# Mutating a minibinder against a YrbI-family phosphatase

The target was 3-deoxy-D-manno-octulosonate 8-phosphate phosphatase (YrbI family) from Desulfosporosinus orientis.

Target sequence: MVKLSMIVLDVDGTLTDGKITYGTGEAELKSFNIKDGLVIKAMQVIDLPVILLTGRKSDAVSRRGAELGCIVFDNVSDKVTVLKEICANRDIMLSEVLYIGDDLNDYAAMRLCGLRGCPSDAVEEICKISNFVSSKNGGDGAVREITEHYLRHADLWCTVLEHYNII

Starting binder sequence: QYAEKKIDINSKYLRKIMKRLKSSDDEEEKEIYRKEFIEDYDEAMKYLRSNSDDKEYRKKFYERHEEEREFIKEIRKEQ

The predicted pose of the binder on its target:
């Protein structure tokens, strides 16, 4: 049985398709997937923290994190150090963390985590260290598929289904 | 400042693993913690090697990780 204590998500290329659309002024537009949102929001039901860990700063990401009850760490250049600090403060082992990422800047942090997933369109180096490679691209439900996979293996999916009165 | 913060966070996390390892009576749990300690310590050493010309970083790293350095020798039994 897999122990899962925290989920860490990259944003661009993982929760999104990796495209950046600039609006007027400093506006930066991003598109997020509803199915990803549902499973992330459900983590509050099982008291499982979800961290957004991104090298960019964006109002869209801040807003999405707030909607879903995520904790957002943005403008992060050293993902390993931030991840270790979060784990130390929360008394969580990296072996209990599910990291979902897609590109080379995730590699150093992701490989330290016990549970690793990536979208179908992640770079080769990330796919090779992933325990589960989604059949879906970033922004197109990959996070939902990966998260659901690990919730099932951690025997936590039934709790989500009970919350929605499915079982 | 930043380098010192990075070193301190790494030491804090590694010492958390040491505490769990010392307090556990479960051999399967101990093996998980030993493996995690080794992997995280080796990651820190890999970063140190990538910055080998930064003598101040190396000095601060070794000073702050003295306990961890002795501990990894113990769990590897080769050190």
């Amino acid at each position: 049985m897999v122990k899962l204590s925290m989920i860490v998500l990259d944003v661009d290329g993982t929760l999104t398709d990796g495209k950046i659309t600039y609006g007027t002024g400093e506006a930066e537009l991003k598109s997020f997937n509803i199915k990803d949102g549902l499973v992330i929001k459900a983590m509050q039901v099982i008291d499982l923290p979800v961290i957004l860990l991104t090298g960019r700063k964006s109002d869209a990401v801040s807003r999405r994190g707030a909607e879903l009850g995520c904790i957002v760490f943005d403008n992060v250049s050293d993902k390993v150090t931030v991840l270790k600090e979060i784990c130390a403060n929360r008394d969580i082992m990296l072996s209990e963390v599910l990291y979902i990422g897609d590109d080379l800047n995730d590699y150093a942090a992701m490989r330290l985590c016990g549970l690793r997933g990536c979208p179908s369109d992640a770079v080769e180096e990330i796919c090779k260290i992933s325990n589960f490679v989604s059949s879906k691209n970033g922004g197109d439900g990959a996070v939902r598929e990966i998260t659901e996979h690990y919730l099932r293996h951690a025997d936590l999916w039934c709790t989500v289904l009970e919350h929605y009165n499915i079982i | 400042q930043y380098a010192e913060k990075k070193i301190d966070i790494n030491s804090k996390y590694l010492r958390k693993i040491m505490k769990r390892l010392k307090s556990s009576d479960d051999e399967e749990e101990k093996e998980i913690y030993r493996k995690e300690f080794i992997e995280d310590y080796d990651e820190a050493m890999k970063y140190l090697r990538s910055n080998s010309d930064d003598k101040e970083y190396r000095k601060k790293f070794y000073e702050r990780h003295e306990e961890e350095r002795e501990f990894i020798k113990e769990i590897r039994k080769e050190q």

All structures and binding changes here were computed from predicted interfaces, and none was measured.

## Trial 1: E36D + D40Q + E43D

In the binder's second helix, Glu36 lay against the target's Met93 and Leu94 and hydrogen-bonded to the Leu94 backbone and Ser95. Binder Asp40 grazed the target, and Glu43 rested on target Leu112.

Computed binding went down. Gln40 reached target Leu94 and Asp43 formed a salt bridge with target Arg111, but the shorter Asp36 lost its hydrogen bonds, possibly outweighing those gains.

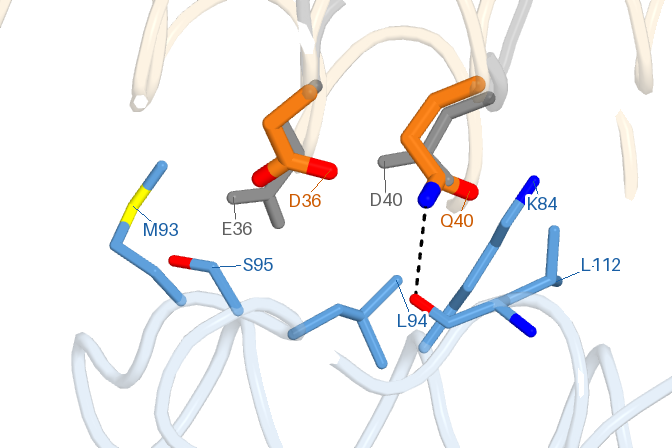
E36D and D40Q near target Lys84, Met93, Leu94, Ser95 and Leu112, with old side chains gray, new ones orange and target residues blue. Throughout, dashed lines are the polar contacts of just the one model drawn; the text counts only contacts that most of the models share.

## Trial 2: Y33W + D40E + K46Q

Binder Tyr33 contacted target Met93, Asp40 skimmed target Lys84, Leu94 and Leu112, and Lys46 sat near the like-charged target Arg111.

The variant ranked far below the starting design and could not be placed reliably on the target. A bulkier ring or a longer acid may have fitted poorly, but no contacts were available to check this.

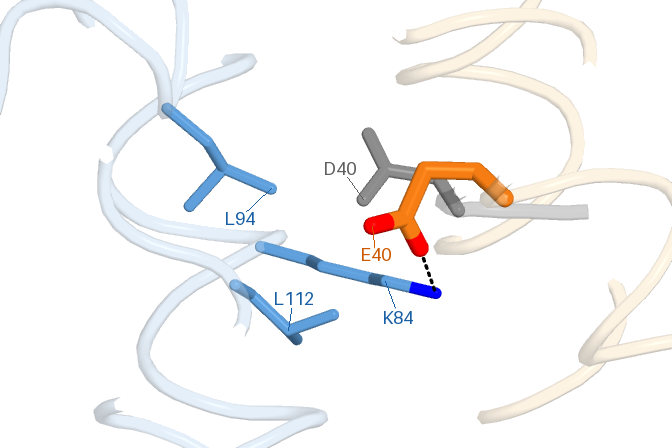
D40E beside target Lys84, Leu94 and Leu112.

## Trial 3: K6S + I32L + D40N

Lys6, in the binder's first helix, formed a salt bridge with target Asp78 and a hydrogen bond with target Thr81. Binder Ile32 and Asp40 made only glancing contact.

The modelled interaction got stronger, making this the best design so far. Ser6 still touched target Thr81, Leu32 and Asn40 stayed marginal, and both binder positions 2 and 6 let go of target Asp78. The contacts did not explain the gain.

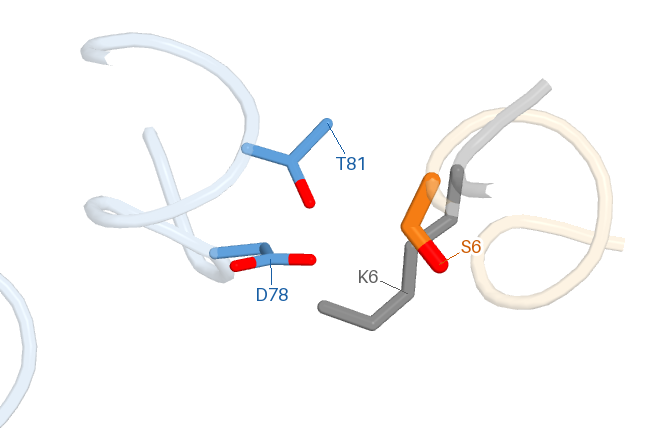
K6S with target Asp78 and Thr81.

## Trial 4: S6I + K16W + N40Y

Binder Ser6 touched target Thr81, Lys16 lay against target Ala88, and Asn40 brushed the surface near target Leu94.

These mutations were expected to reduce affinity sharply, and no dependable complex emerged. All three added bulk, so crowding was a plausible cause.

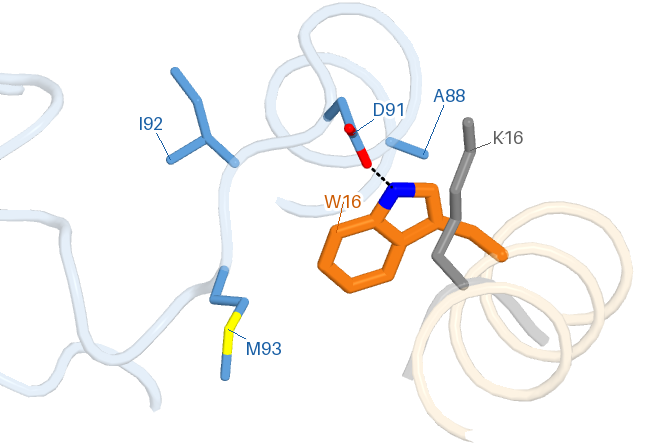
K16W near target Ala88, Asp91, Ile92 and Met93.

## Trial 5: K5Y + I9R + I17F

Binder Lys5 paired with target Glu85, Ile9 nestled among target Thr81, Lys84 and Glu85, and Ile17 touched target Met93.

Computed binding fell steeply, leaving the binder's placement uncertain. Tyrosine could not preserve the salt bridge, and Arg9 would bring positive charge close to target Lys84. Either might have hurt, as might the larger Phe17.

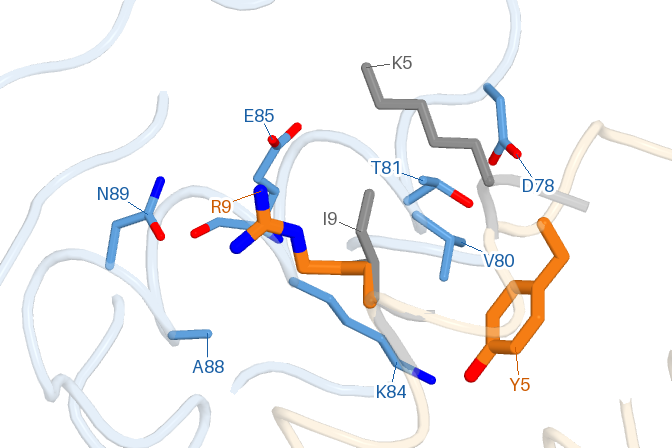
I9R and K5Y overlaid on the earlier design's pose, near target Thr81, Lys84 and Glu85.

## Trial 6: Y2K + K12I + E36D

Binder Tyr2 now had no lasting target contact. Lys12 touched target Ala88 and hydrogen-bonded to target Asn89, while Glu36 held the target's Met93–Ser95 loop.

Predicted binding was essentially unchanged, and the mutations were not kept. All three new side chains merely grazed the target. Asp36 again lost the loop hydrogen bonds, so that loss was apparently tolerable or offset here.

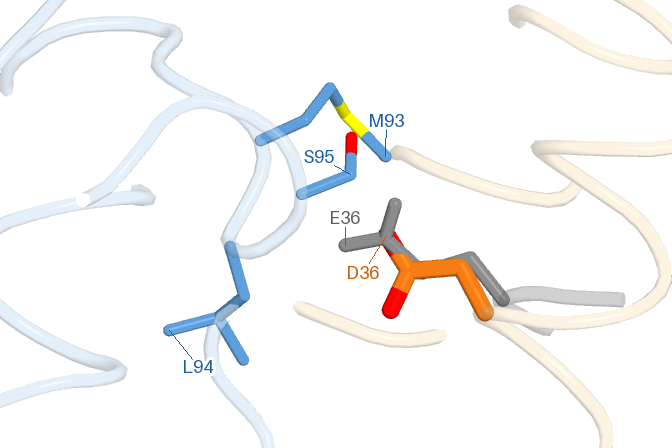
E36D beside target Met93, Leu94 and Ser95.

## Trial 7: Y2K + N10H + E43D

Binder Tyr2 was free of the target, Asn10 hydrogen-bonded to target Lys84, and Glu43 rested on target Leu112.

This combination was predicted to strengthen binding and became the best design so far. Lys2 stayed free, His10 hydrogen-bonded to target Thr81, and Asp43 gained a salt bridge to target Lys84 while keeping Leu112. Binder Tyr47 also engaged target Asp78 and Val80, although binder Lys5 lost its salt bridge. The new contacts probably helped together, since Asp43 alone had not rescued trial 1.

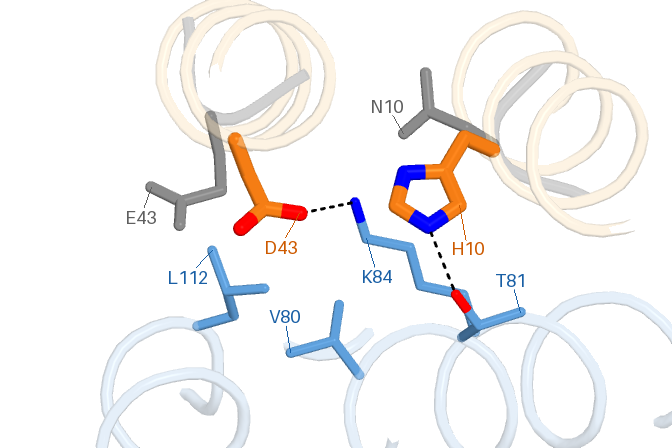
E43D and N10H with target Val80, Thr81, Lys84 and Leu112.

## Trial 8: N40E + K60E + K73E

Binder Asn40 now hydrogen-bonded to target Lys84. Lys60 and Lys73, in the binder's third helix, had no lasting target contact.

The modelled interaction got much weaker, with no trustworthy binding arrangement. Glu40 had also appeared in trial 2 and may fit poorly, but the large shift toward negative charge could equally have mattered.

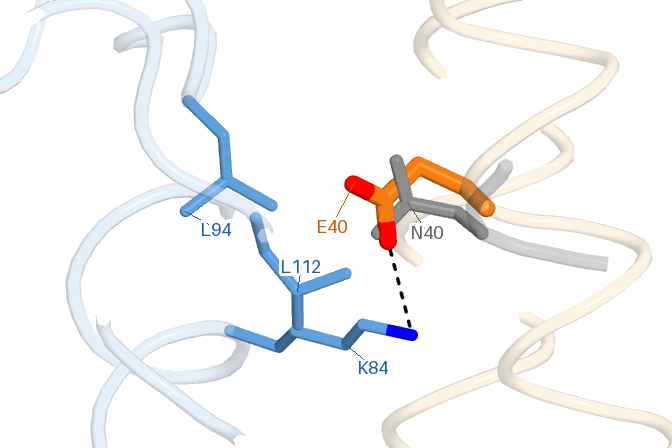
N40E near target Lys84, Leu94 and Leu112.

## Trial 9: I9N + Y13I + Y47T

Binder Ile9 sat against the target helix carrying Lys84. Tyr13 touched target Lys84, Cys87, Ala88 and Leu94 and hydrogen-bonded to the Leu94 backbone. Tyr47 engaged target Asp78 and Val80.

The variant ranked far lower, and its position on the target was unresolved. Removing two aromatic rings and making position 9 polar probably stripped away too much nonpolar contact.

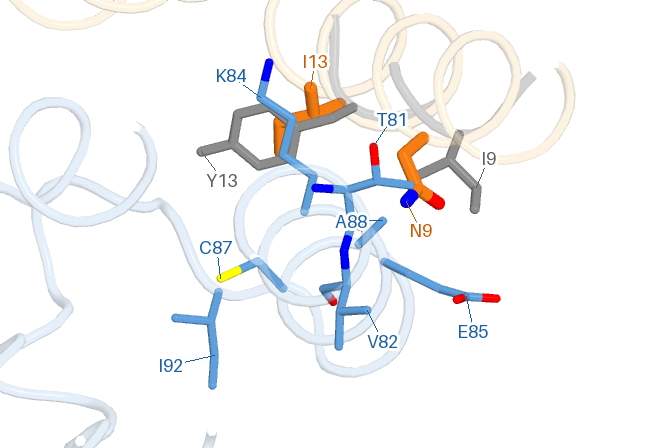
Y13I and I9N overlaid on the earlier design's pose, near target Thr81, Lys84, Glu85, Cys87 and Ala88.

## Trial 10: S6G + I9L + E39S

Binder Ser6 touched target Thr81, Ile9 spanned target Thr81, Lys84 and Glu85, and Glu39 just reached target Leu112.

Computed binding dropped a long way. Gly6 and Ser39 hardly met the target, Leu9 missed target Lys84, and binder Tyr47 lost its contacts. Isoleucine's particular shape may matter, and glycine may have loosened the helix.

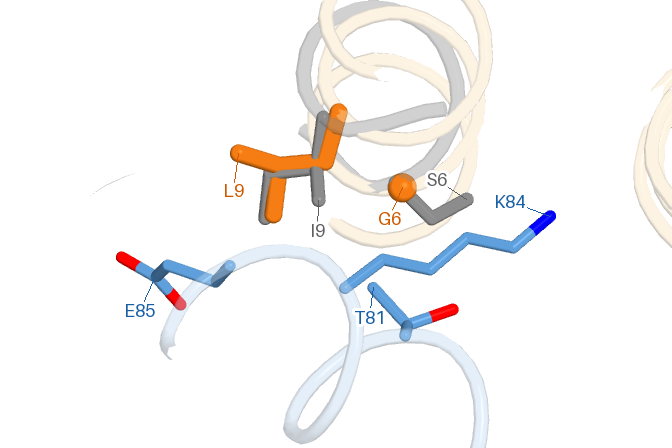
I9L and S6G with target Thr81, Lys84 and Glu85.

## Trial 11: K12L + E36Y + E39L

Binder Lys12 contacted target Ala88 and Asn89, Glu36 hydrogen-bonded to target Leu94 and Ser95, and Glu39 brushed target Leu112.

The set was predicted to weaken binding. Leu12 kept target Ala88 but lost Asn89, and Leu39 settled against target Leu112. Tyr36 traded the original hydrogen bonds for one to the backbone of target Gly114, while binder Lys16 lost a salt bridge to target Asp91. The large ring may have shifted the fit.

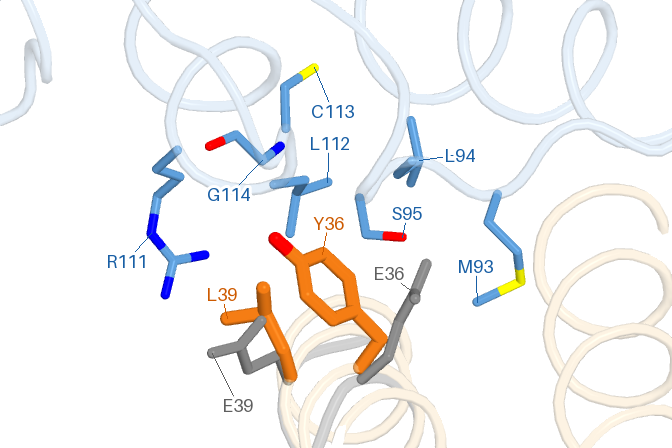
E36Y and E39L near target Met93, Leu94, Ser95, Leu112 and Gly114.

## Trial 12: E36A + D43H + K46D

Binder Glu36 gripped the target's Met93–Ser95 loop, Asp43 paired with target Lys84, and Lys46 lay near target Arg111.

The modelled interaction weakened greatly. Ala36 lost the loop entirely, and His43 touched target Val80 and Leu112 but offered Lys84 only a hydrogen bond. Asp46 removed the like-charge pairing without finding a partner. Losing both acidic anchors was the likely cost.

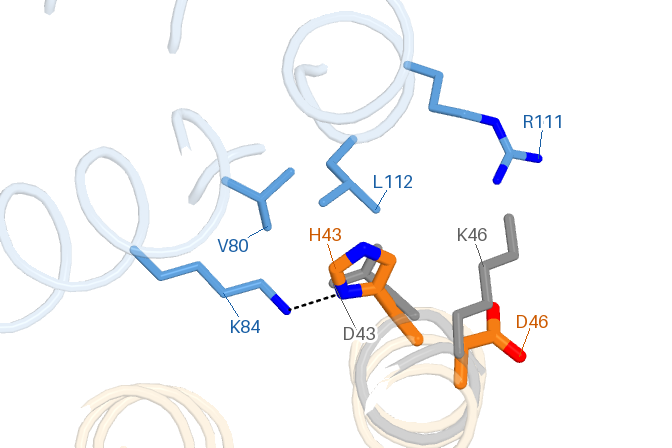
D43H and K46D with target Val80, Lys84, Arg111 and Leu112.

## Trial 13: Y13H + E36N + E39A

Binder Tyr13 and Glu36 both hydrogen-bonded to the backbone of target Leu94, while Glu39 skimmed target Leu112.

A large reduction in affinity was expected, and the prediction gave no reliable complex. Shorter side chains at 13 and 36 may have left the target loop unsupported.

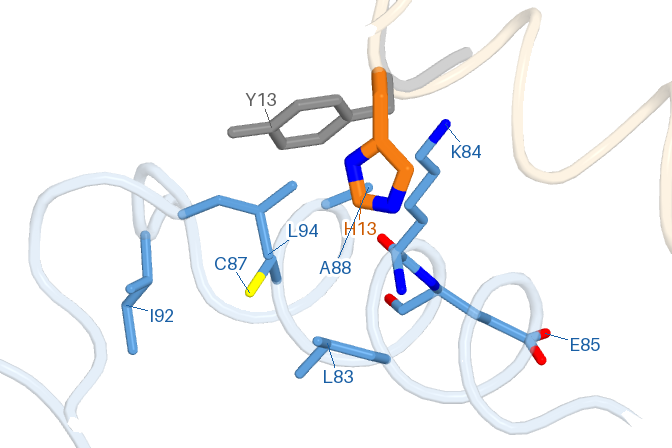
Y13H overlaid on the earlier design's pose, near target Lys84, Cys87, Ala88 and Leu94.

## Trial 14: I9N + E39R + K46E

Binder Ile9 covered target Thr81, Lys84 and Glu85, Glu39 grazed target Leu112, and Lys46 neighbored target Arg111.

This variant ranked much lower. Asn9 hydrogen-bonded to target Glu85 and the Thr81 backbone but lost Lys84. Arg39 touched target Leu112, and Glu46 found no partner. The new hydrogen bonds may have been a poor exchange for isoleucine's nonpolar fit, since polar groups must shed water to form them.

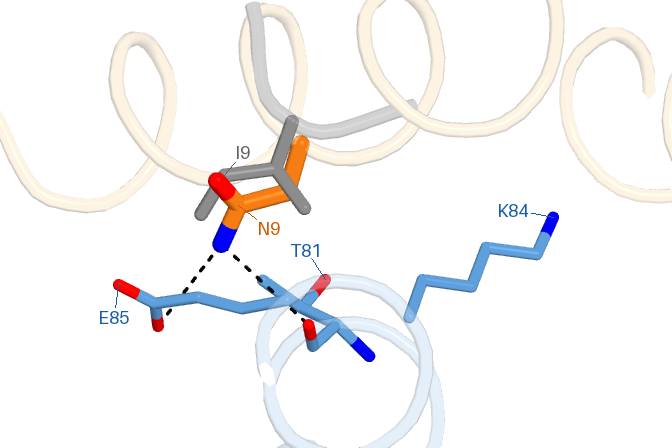
I9N beside target Thr81, Lys84 and Glu85.

## Trial 15: L32A + E36D + N40Q

Binder Leu32 had no lasting target contact, Glu36 held the target's Met93–Ser95 loop, and Asn40 hydrogen-bonded to target Lys84.

Computed binding went down markedly. Ala32 stayed clear and Gln40 kept the hydrogen bond, but Asp36 only brushed target Met93, and binder Tyr13 slipped off target Lys84. Because Asp36 had been tolerated in trial 6, its partner mutations or the altered background probably contributed.

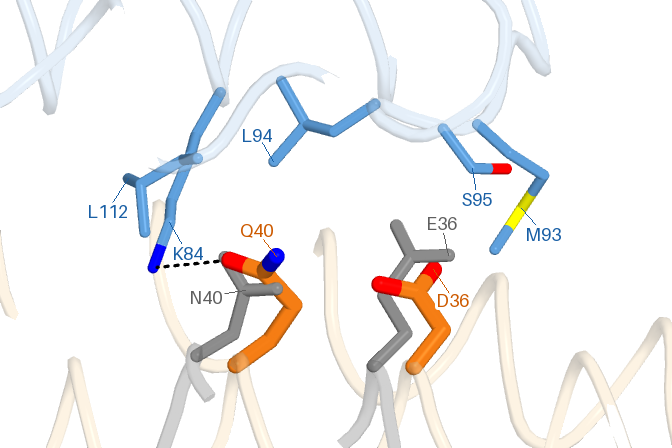
N40Q and E36D near target Lys84, Met93, Leu94, Ser95 and Leu112.

## Trial 16: K5R + K12L + E39L

Binder Lys5 and Glu39 made only faint contact with target Glu85 and Leu112, respectively. Lys12 touched target Ala88 and hydrogen-bonded to target Asn89.

The mutations were expected to enhance affinity, giving a new best design so far. Arg5 formed a salt bridge with target Glu85, while Leu12 and Leu39 met target Ala88 and Leu112, matching nonpolar surfaces. Trial 11 had the same leucines, so the difference pointed to adding Arg5, retaining Glu36, or both.

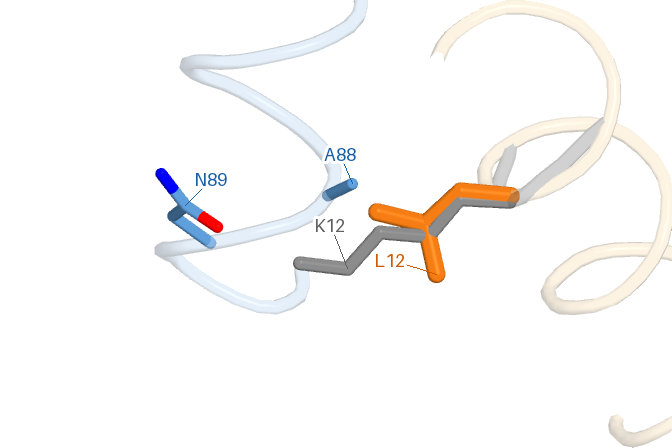
K12L with target Ala88 and Asn89.

## Trial 17: K16L + D43V + Y47H

Binder Lys16 lay against target Ala88, Asp43 paired with target Lys84, and Tyr47 engaged target Asp78 and Val80.

Binding was predicted to weaken severely, and the binder could not be positioned with confidence. Valine could not form the salt bridge, and histidine might not reach as far as tyrosine, though neither effect was separated from that of Leu16.

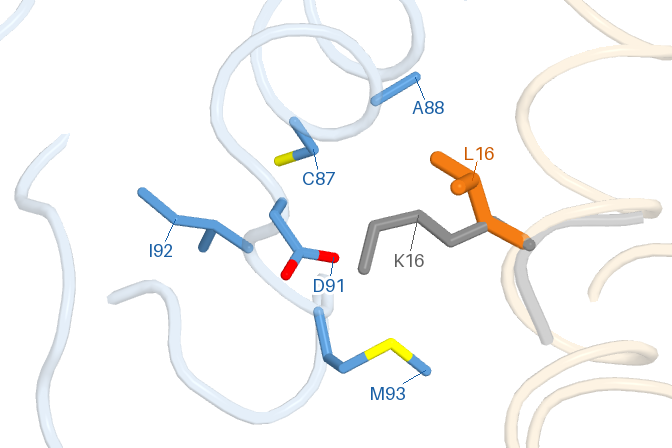
K16L overlaid on the earlier design's pose, near target Ala88, Asp91 and Met93.

## The final design and the target's preferences

The best design overall came from trial 16 and carried Y2K + K5R + S6 in place of Lys6, along with N10H + K12L + I32L + E39L + D40N + E43D. It ranked far above the start, with a confidently predicted interface.

Final binder sequence: QKAERSIDIHSLYLRKIMKRLKSSDDEEEKELYRKEFILNYDDAMKYLRSNSDDKEYRKKFYERHEEEREFIKEIRKEQ

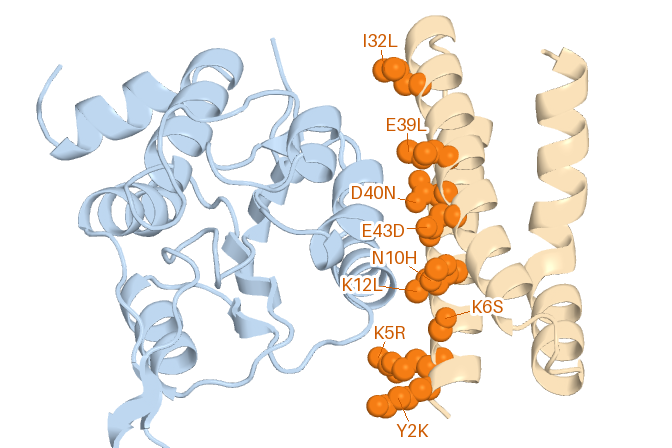
The final complex, with the target pale blue, the binder pale orange and side chains that differ from the start shown as orange spheres.

Because mutations came in groups, individual preferences remained inferences. Along the binder's first helix, the predictions favored Arg5 opposite target Glu85, small Ser6 and hydrogen-bonding His10 at target Thr81, and nonpolar Leu12 at target Ala88. Ile9 and Tyr13 appeared central, as every variant replacing either ranked far lower.

At the target's Asp91–Glu96 loop, the favored design used binder Arg20 for salt bridges to Asp91 and Glu96, and binder Ile17 and Tyr33 to cover Met93. Binder Glu36 was long enough to hydrogen-bond to target Leu94 and Ser95. Further along the second helix, the predictions favored nonpolar Leu39 against target Leu112, acidic Asp43 beside target Lys84, and aromatic Tyr47 at target Asp78 and Val80.

The predictions argued against combinations that put a polar residue at binder position 9, removed the tyrosines at 13 or 47, dropped the acid at 36 or 43, or enlarged position 40. No variant that removed the like charge between binder Lys46 and target Arg111 ranked higher.